What a binder needs against an SMI1/KNR4 family protein

The target is an SMI1/KNR4 family protein from Pseudomonadota, and the binder is a minibinder of 73 residues.

Target sequence: MSFIDKLIAAGLNQERPIAGISEKEILDLERKENVTLPGSYRQFLEECGRSAGLFQRDADFFYPAIRKLKEELKEMLKEERLEFDLPRNAFVFGAYQGCQYCLFFCDGNDDPPVYLITDAGGAAVKISENFSGYVEKAICEYRGAFMRVNAIGLEG

Starting binder sequence: MSKSEEEVIAELKRLVARLLARFLREGPERPAKAGPIERLSVIADESQKLTPEERAVFHRELRKYFREHPELL

In silico complex, binder last:
């Protein structure tokens, strides 16, 4: 099942389109960060890399915002005096209000583990065994969040 | 031009305070009906309109604000 199909099945295809980015835009990311992106993440970008309805609506998760997230994470680590040596092959794909950053390592794994770094801690914590599983879990969490809002307010 | 930079920082601090006071707590146009994700979406949308330098200041002030207002977390 594609990421698009999962988003639609979760009812998250509202307010904004589900739209991917081009191969040229994917290559822009790879060139900027000097990495080869994992196949699972390339698939996400191709399907949903520009926008994904209600999914990750509260985050920097889409192109072109993702271009600058690694630099922003380094700045946050410095400002918060957190000692974490961010590897060269790290790619930061998501951020929440400059406080939390999601990343994986571009090491040839097609579907790599996902890590979280926050302004409260210095170490990256594994939060998923693979990127595709991370997205599936996140889709479920956003479905749940918007189902509760709709039940309370009867609004979309 | 430290004076111009100081003016930009002051404007961003006021923006952060207004957004957090209005949207993270209950926003006047969206009292009990808006969820945290929807309120945070407005903050994310506003931050995406900023230059890299403005975003850095904006995020720095957000981190300070959340530390000063832990009840919003």
């Amino acid at each position: 099942m594609s990421f698009i199909d999962k988003l639609i099945a979760a009812g998250l295809n509202q307010e904004r389109p589900i739209a991917g980015i081009s191969e040229k835009e994917i290559l822009d990311l790879e060139r900027k960060e000097n990495v080869t992106l994992p196949g699972s993440y390339r698939q996400f970008l191709e399907e949903c890399g520009r926008s994904a309805g209600l999914f990750q609506r509260d985050a920097d998760f889409f192109y072109p915002a993702i271009r600058k997230l690694k630099e922003e994470l380094k700045e946050m680590l410095k400002e918060e005096r957190l000692e974490f040596d961010l590897p060269r092959n790290a790619f930061v794909f998501g951020a929440y209000q400059g406080c939390q950053y999601c990343l994986f390592f571009c090491d040839g794994n097609d579907d790599p583990p996902v890590y979280l770094i926050t302004d409260a801690g210095g170490a990256a914590v594994k939060i998923s065994e693979n990127f595709s599983g991370y997205v599936e879990k996140a889709i479920c969490e956003y479905r749940g969040a918007f189902m509760r809002v709709n039940a309370i307010g009867l609004e979309g | 031009m430290s004076k111009s930079e100081e003016e930009v920082i002051a404007e961003l601090k006021r923006l952060v305070a207004r957004l957090l006071a209005r949207f993270l707590r209950e926003g006047p146009e969206r009292p009990a009906k808006a969820g945290p994700i929807e309120r945070l979406s407005v903050i994310a949308d506003e931050s995406q309109k900023l230059t890299p330098e403005e975003r850095a200041v904006f995020h720095r002030e957000l981190r300070k604000y959340f530390r000063e207002h832990p009840e919003l977390l």

Every structure and every binding effect described here is a computer prediction, not a measurement.

What happens if the starting design takes two substitutions at once, Ile37→Arg on helix 2 and Leu50→Asp in the loop between helices 2 and 3? Predicted binding is weaker, and the starting design stays the current lead. Neither the old binder nor the new one settles into a reliable modelled position on the target, so there are no contacts to compare. Both substitutions put a charge where an oily side chain was, which may be part of the trouble, but the pair cannot be split into separate effects.

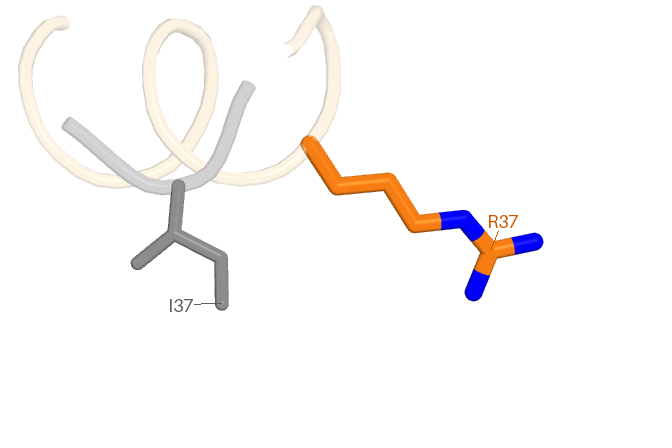
Close-up of the binder's Ile37→Arg, with the old side chain in gray and the new one in orange; no target residue, which would be blue, is close enough to be drawn. These views use one predicted model apiece and draw its polar contacts as dashes; only those that persist from model to model count as bonds in the text.

Now take the starting design again and change a different helix 2 residue, Gln48→Arg. Does a positive charge help here? The modelled interaction gets stronger, and this design becomes the current lead. Gln48 had no dependable contacts to lose, because the starting design had no reliable pose. Arg48 is modelled with a salt bridge to the target's Asp60 and a side-chain hydrogen bond to the backbone of the target's Ala59. Opposite charges attract, so a positive side chain beside Asp60 is a likely reason for the gain.

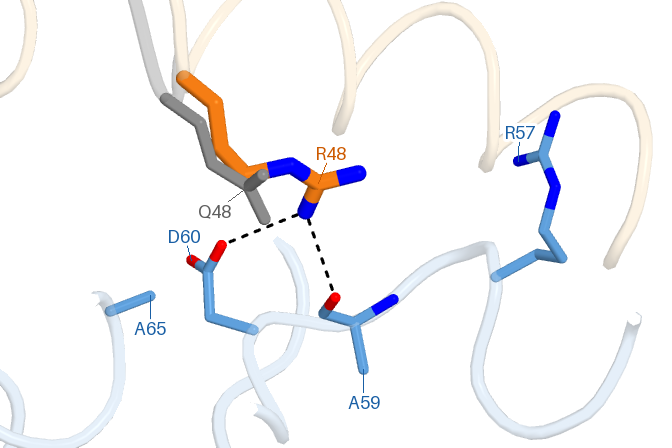
Close-up of the binder's Gln48→Arg, with the target's Arg57, Ala59, Asp60 and Ala65.

Could two neighbors on helix 2 be trimmed or reshaped, with Leu40→Ile and Ser41→Ala made together? Predicted binding is weaker, so the current lead keeps both original residues. In the lead, Leu40 rests against the target's Gln97, while Ser41 hydrogen-bonds to the target's Arg57 and to the backbone of Arg57 and Asp58. Neither new residue has a dependable contact. Alanine cannot make the side-chain hydrogen bonds that serine can, which probably contributes, though the share of each substitution is unknown.

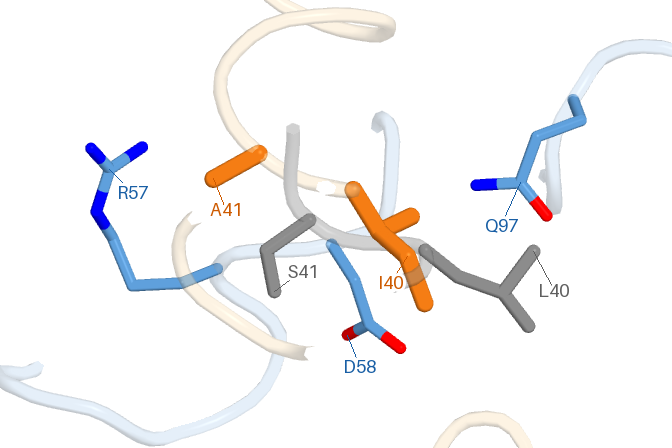
Close-up of the binder's Ser41→Ala and Leu40→Ile, with the target's Arg57, Asp58 and Gln97.

What of a helix 2 residue that has no steady contact with the target: does Arg39→Tyr matter at all? The predicted effect is positive, and Tyr39 is carried forward in the new lead. Yet Tyr39 does not hold on to the target any more than Arg39 did. The one change seen is elsewhere, where the binder's Arg60 now lies against the target's Glu79. The contacts do not explain how position 39 brings about the improvement.

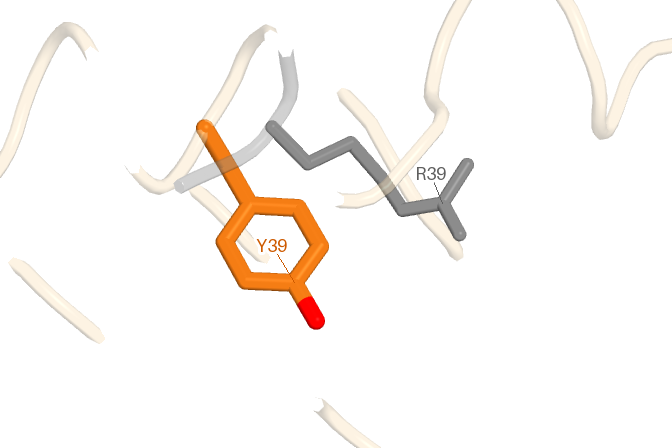
Close-up of the binder's Arg39→Tyr; no target residue is close enough to be drawn.

Position 37 returns, this time with a milder change: Ile37→Val, one oily side chain for a slightly smaller one. How much does that size matter? Hardly at all: predicted binding is about the same, and the current lead keeps Ile37. The isoleucine packs against the target's Asp58, Tyr142 and Phe146. The valine still meets Asp58 and Phe146 but gives up Tyr142. Since both side chains are oily, the shared character may count for more here than the small difference in bulk.

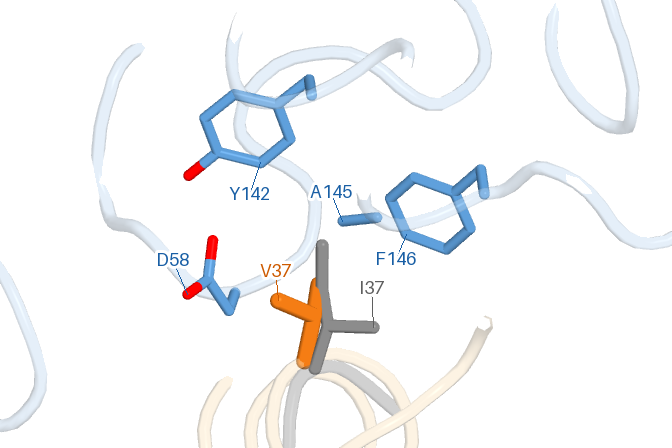
Close-up of the binder's Ile37→Val, with the target's Asp58, Tyr142, Ala145 and Phe146.

On helix 3, would an aromatic ring serve in place of a long charged side chain, as in Arg63→Tyr? The substitution is predicted to weaken binding greatly, and Arg63 stays. In the current lead, Arg63 forms salt bridges with the target's Glu79 and Glu80, hydrogen-bonds to the backbone of Gly98, and packs against Met76, Glu80, Cys99 and Asp119. With Tyr63 the model no longer gives a dependable pose. Tyrosine carries no positive charge to pair with the two glutamates, and as this is a single substitution, the loss can be assigned to position 63.

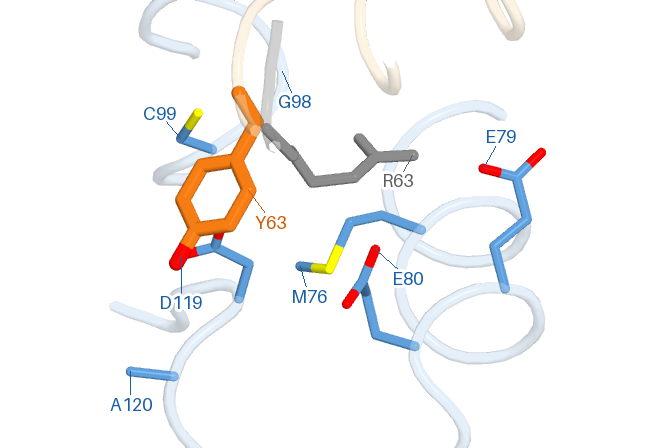
Close-up of the binder's Arg63→Tyr, laid onto the earlier design's pose, with the target's Met76, Glu79, Glu80, Gly98, Cys99, Asp119 and Ala120.

Two quieter positions come next, changed together: Leu19→Val on helix 1 and Tyr65→Phe on helix 3. Can residues without steady target contacts shift the prediction? They can: predicted binding is stronger, and both substitutions join the current lead. Neither position gains a steady contact of its own. Instead the binder's Ala34, in the loop before helix 2, now packs against the target's Phe146. How the two substitutions lead to that, and which one matters, the contacts do not show.

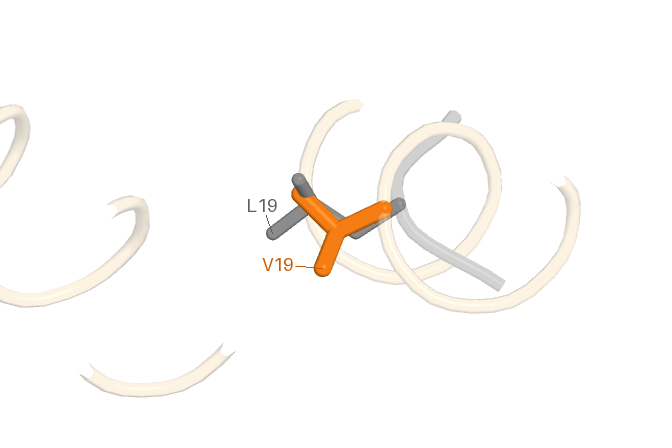
Close-up of the binder's Leu19→Val; no target residue is close enough to be drawn.

What if a large aromatic side chain on helix 3 is swapped for a small polar one, Phe66→Thr? The modelled interaction gets much weaker, and the lead keeps Phe66. The phenylalanine packs against the target's Gln97, whereas the threonine makes only slight contact with Cys99. A new salt bridge between the binder's Asp45 and the target's Arg57 does not make up for this, and the binder's Arg48 now sits close to Arg57, which has the same charge. The lost aromatic surface is a plausible cause, and the substitution stands alone.

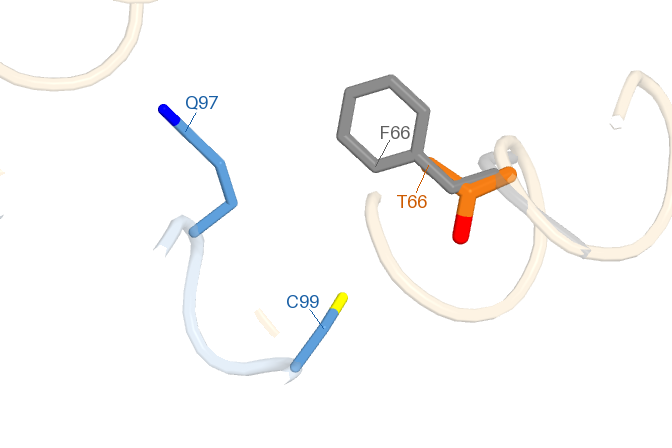
Close-up of the binder's Phe66→Thr, with the target's Gln97 and Cys99.

Consider two charged residues replaced at once, Glu38→Leu on helix 2 and Arg60→Trp on helix 3. Is their charge needed? Predicted binding is far weaker, so neither substitution is kept. The old contacts offer little warning: Glu38 has no steady partner, and Arg60 only grazes the target's Glu79. With both replaced, the dependable pose is gone. Losing a positive charge near Glu79 may hurt, but the two substitutions cannot be told apart.

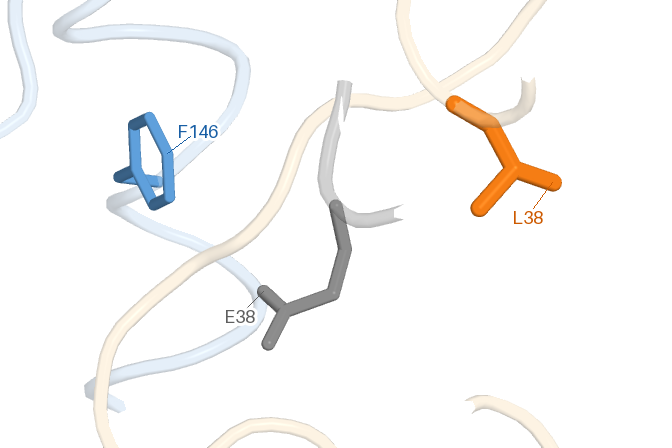
Close-up of the binder's Glu38→Leu, laid onto the earlier design's pose, with the target's Phe146.

Next, a loop residue grows and a helix 2 residue turns oily: Ala34→Arg with Ser41→Val. Does the interface have room for that? The predicted effect is negative, and the current lead is unchanged. Ala34 had packed against the target's Ala145 and Phe146, and Arg34 finds no steady contact. Val41 still lies against Arg57 and Asp58 but drops the hydrogen bonds of Ser41, as a side chain with no polar group must. Several contacts appear elsewhere, including a salt bridge from the binder's Asp45 to Arg57, while Leu40 leaves Gln97. The balance is unfavorable, with the blame shared between two positions.

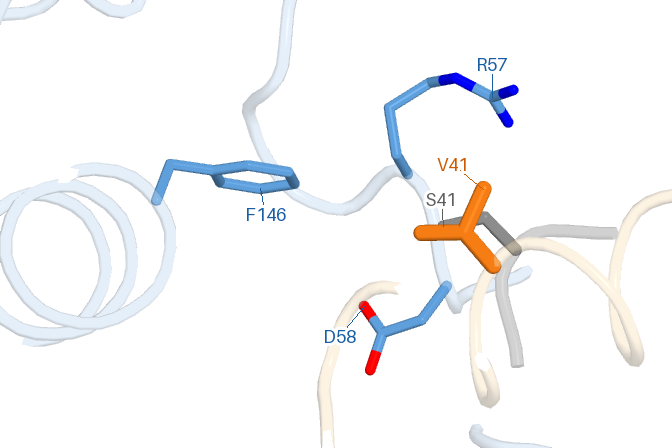
Close-up of the binder's Ser41→Val, with the target's Arg57, Asp58 and Phe146.

Position 63 comes up again, now with a fully nonpolar ring: Arg63→Phe, paired with Pro31→Glu in the loop before helix 2. How does this pair fare? It is predicted to weaken binding by a wide margin, and both original residues stay. Pro31 had packed against the target's Val149 and Ile152, and Arg63 had its salt bridges to Glu79 and Glu80. Neither replacement has a dependable contact. Phenylalanine, like tyrosine, cannot offer those glutamates a positive charge, though Pro31→Glu may also contribute.

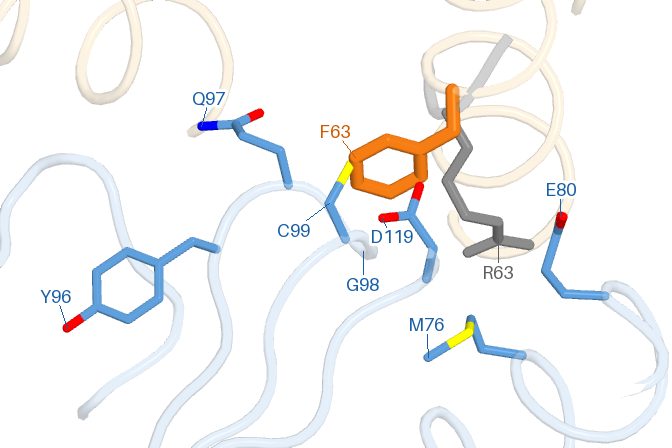
Close-up of the binder's Arg63→Phe, laid onto the earlier design's pose, with the target's Met76, Glu80, Tyr96, Gln97, Gly98, Cys99 and Asp119.

If charge were all that counted at position 63, lysine might do. What comes of Arg63→Lys, made together with the conservative Glu38→Asp? Predicted binding is again far weaker, and the lead keeps Arg63 and Glu38. Lys63 is positive, yet none of the arginine's contacts with Glu79, Glu80, Gly98 and their neighbors is reliably modelled. Arginine has a larger charged group than lysine and can form more hydrogen bonds, which may be what this site uses. Because Glu38 changed too, that reading remains tentative.

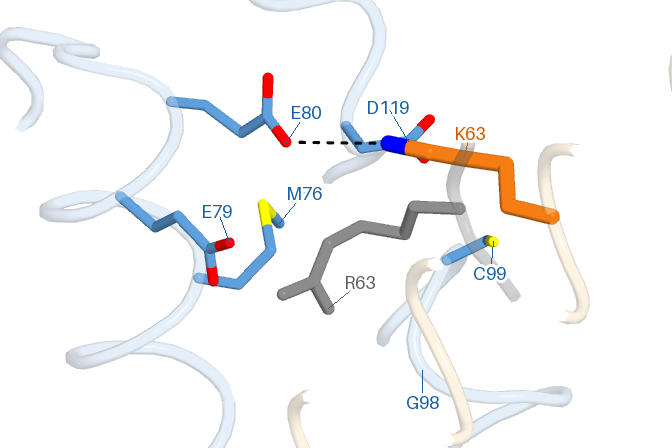
Close-up of the binder's Arg63→Lys, with the target's Met76, Glu79, Glu80, Gly98, Cys99 and Asp119.

Back on helix 2, can an aromatic side chain take over from the arginine at position 48, as Arg48→Phe? The modelled interaction gets much weaker, and Arg48 remains. Its salt bridge with the target's Asp60 and its hydrogen bond to the backbone of Ala59 both vanish, leaving Phe48 with only light touches on Arg57, Ala59, Asp60 and Gln97. The binder also shifts on the target, and its Ile37, Glu38, Ala34 and Leu40 all change partners. Phenylalanine has no charge to pair with Asp60, the simplest explanation for the loss.

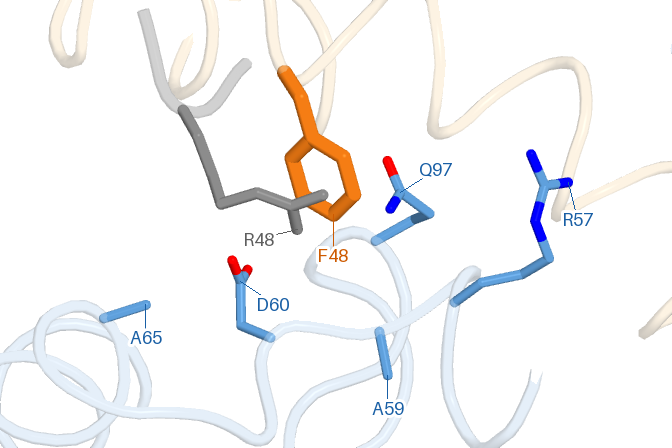
Close-up of the binder's Arg48→Phe, with the target's Arg57, Ala59, Asp60, Ala65 and Gln97.

Glycine is the most flexible residue and proline among the most rigid. What does Gly27→Pro do in the loop between helices 1 and 2? Predicted binding is stronger, and Pro27 enters the current lead. Position 27 has no steady target contact before or after. Around it the interface rearranges: the binder's Glu38 now packs against the target's Phe146 and Val149, and Asp45 forms a salt bridge with Arg57, while Ala34 leaves Phe146, Leu40 leaves Gln97 and Ser41 loses its hydrogen bond to the backbone of Asp58. A stiffer loop could favor this arrangement, but the contacts alone do not prove it.

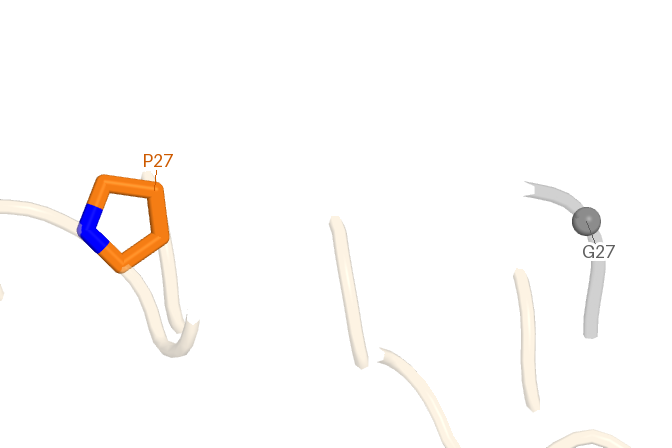
Close-up of the binder's Gly27→Pro, with the old binder laid onto the new pose; no target residue is close enough to be drawn.

Would more positive charge help on helix 2, with Leu40→Arg made alongside Arg55→Lys on helix 3? Together they are predicted to weaken binding greatly, so the lead stands. This is surprising locally: Arg40 gains a salt bridge with the target's Asp58 and keeps the backbone hydrogen bond to Gln97, and Lys55 keeps the salt bridges of Arg55 with Asp60 and Glu72. The losses lie elsewhere, as the binder's Glu38 leaves Phe146 and Val149 and Leu73 leaves Gln97. One new salt bridge does not guarantee a better interface, and these contacts do not fully explain so large a drop.

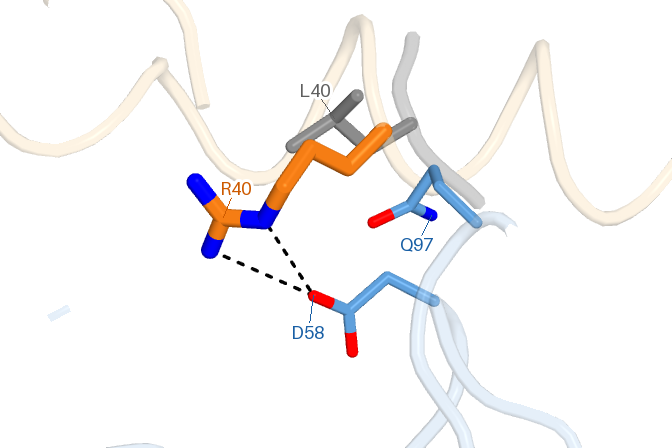
Close-up of the binder's Leu40→Arg, with the target's Asp58 and Gln97.

What about Ala44→Lys on helix 2 together with His59→Gly on helix 3, one side chain enlarged and the other removed? Predicted binding is far weaker, and neither substitution is adopted. Ala44 had packed against the target's Asp58, and His59 against Gln97 and Gly98. Neither new residue has a dependable contact. Glycine has no side chain with which to replace the histidine's packing, a likely part of the loss, but the effect of Lys44 cannot be separated from it.

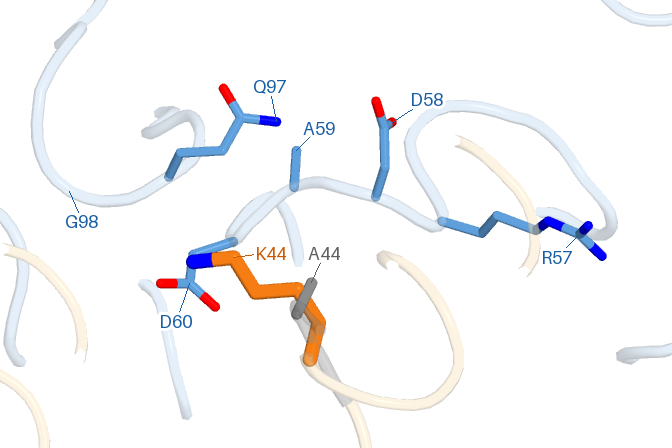
Close-up of the binder's Ala44→Lys, with the target's Arg57, Asp58, Ala59, Asp60, Gln97 and Gly98.

The target's Arg57 lies beside Ser41, so might negative charge suit helix 2 there? Consider Leu40→Glu and Ser41→Glu, made together. The predicted effect is strongly negative, and Leu40 and Ser41 both stay. Leu40 had a backbone hydrogen bond to Gln97, and Ser41 packed against Arg57; neither glutamate has a reliable contact. The target's Asp58 is also close by and would repel added negative charge, which may outweigh any attraction to Arg57.

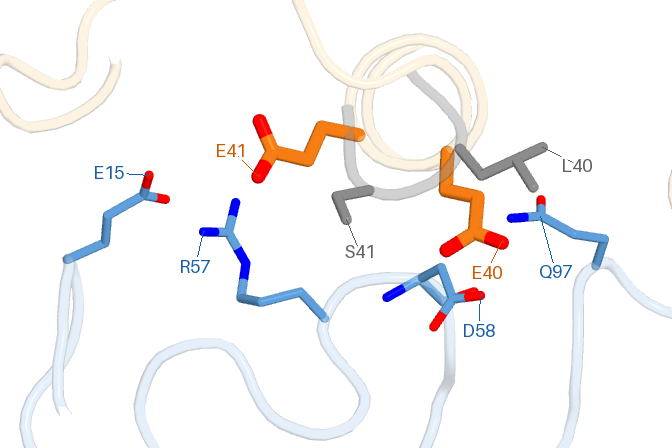
Close-up of the binder's Leu40→Glu and Ser41→Glu, laid onto the earlier design's pose, with the target's Glu15, Arg57, Asp58 and Gln97.

Finally, two positions away from the target change together: Glu6→Asp on helix 1 and Leu24→Gly in the loop that follows it. Do they leave a mark? Predicted binding is stronger, and both are carried forward. Neither position touches the target steadily before or after. The only listed difference is a loss, as the binder's Glu38 no longer packs against the target's Phe146. The contacts therefore do not explain the gain, nor say which substitution supplies it.

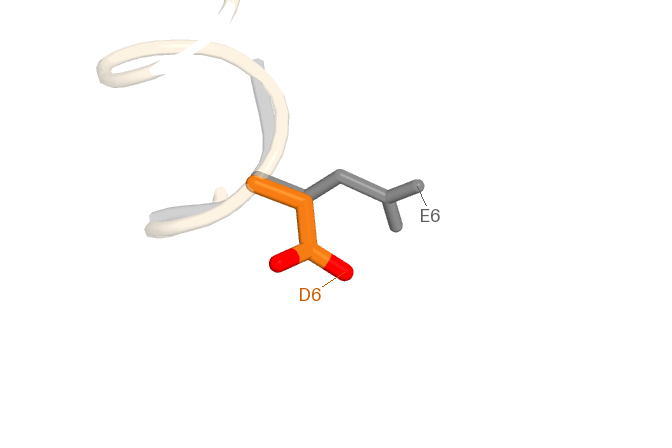
Close-up of the binder's Glu6→Asp; no target residue is close enough to be drawn.

This last design is the overall best, with predicted binding far stronger than that of the starting design and a confidently modelled interface. It combines Gln48→Arg, Arg39→Tyr, Leu19→Val, Tyr65→Phe, Gly27→Pro, Glu6→Asp and Leu24→Gly.

Final binder sequence: MSKSEDEVIAELKRLVARVLARFGREPPERPAKAGPIEYLSVIADESRKLTPEERAVFHRELRKFFREHPELL

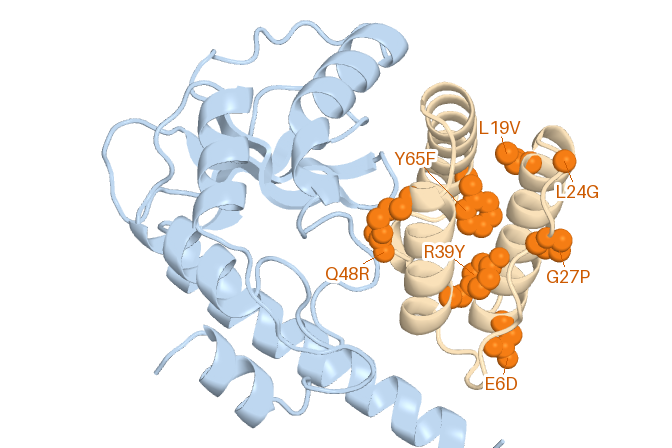
The whole final complex, with the target in pale blue, the binder in pale orange and the side chains that differ from the start as orange spheres.

What, then, does this target want from a binder? The predictions favor arginines facing its acidic patches. The clearest cases are binder position 48, beside the target's Asp60, and position 63, beside Glu79 and Glu80. At 48, arginine is predicted to do better than glutamine or phenylalanine. At 63, tyrosine alone is very costly, and phenylalanine and lysine also fare badly, though each came with a second substitution. In the final model, Arg55, Arg60 and Arg67 add further salt bridges to acidic target residues; Arg67 was never varied, and the other two were varied only in pairs.

Beside these charges, the predictions favor an oily side chain at position 37, where isoleucine and valine do about equally well near Phe146, and a large aromatic one at position 66, near Gln97 and Cys99. Leu40 and Ser41 seem best left alone, since every replacement tried there lowered the prediction, but always in company. Small Ala44 and the ring of His59 also look worth keeping, with the same doubt.

What to avoid is removing the arginines at 48 and 63, shrinking Phe66, or adding charge along the middle of helix 2 simply because an opposite charge is near. Finally, positions that never touch the target still deserve attention: several of the predicted gains came from them, for reasons the contacts do not reveal.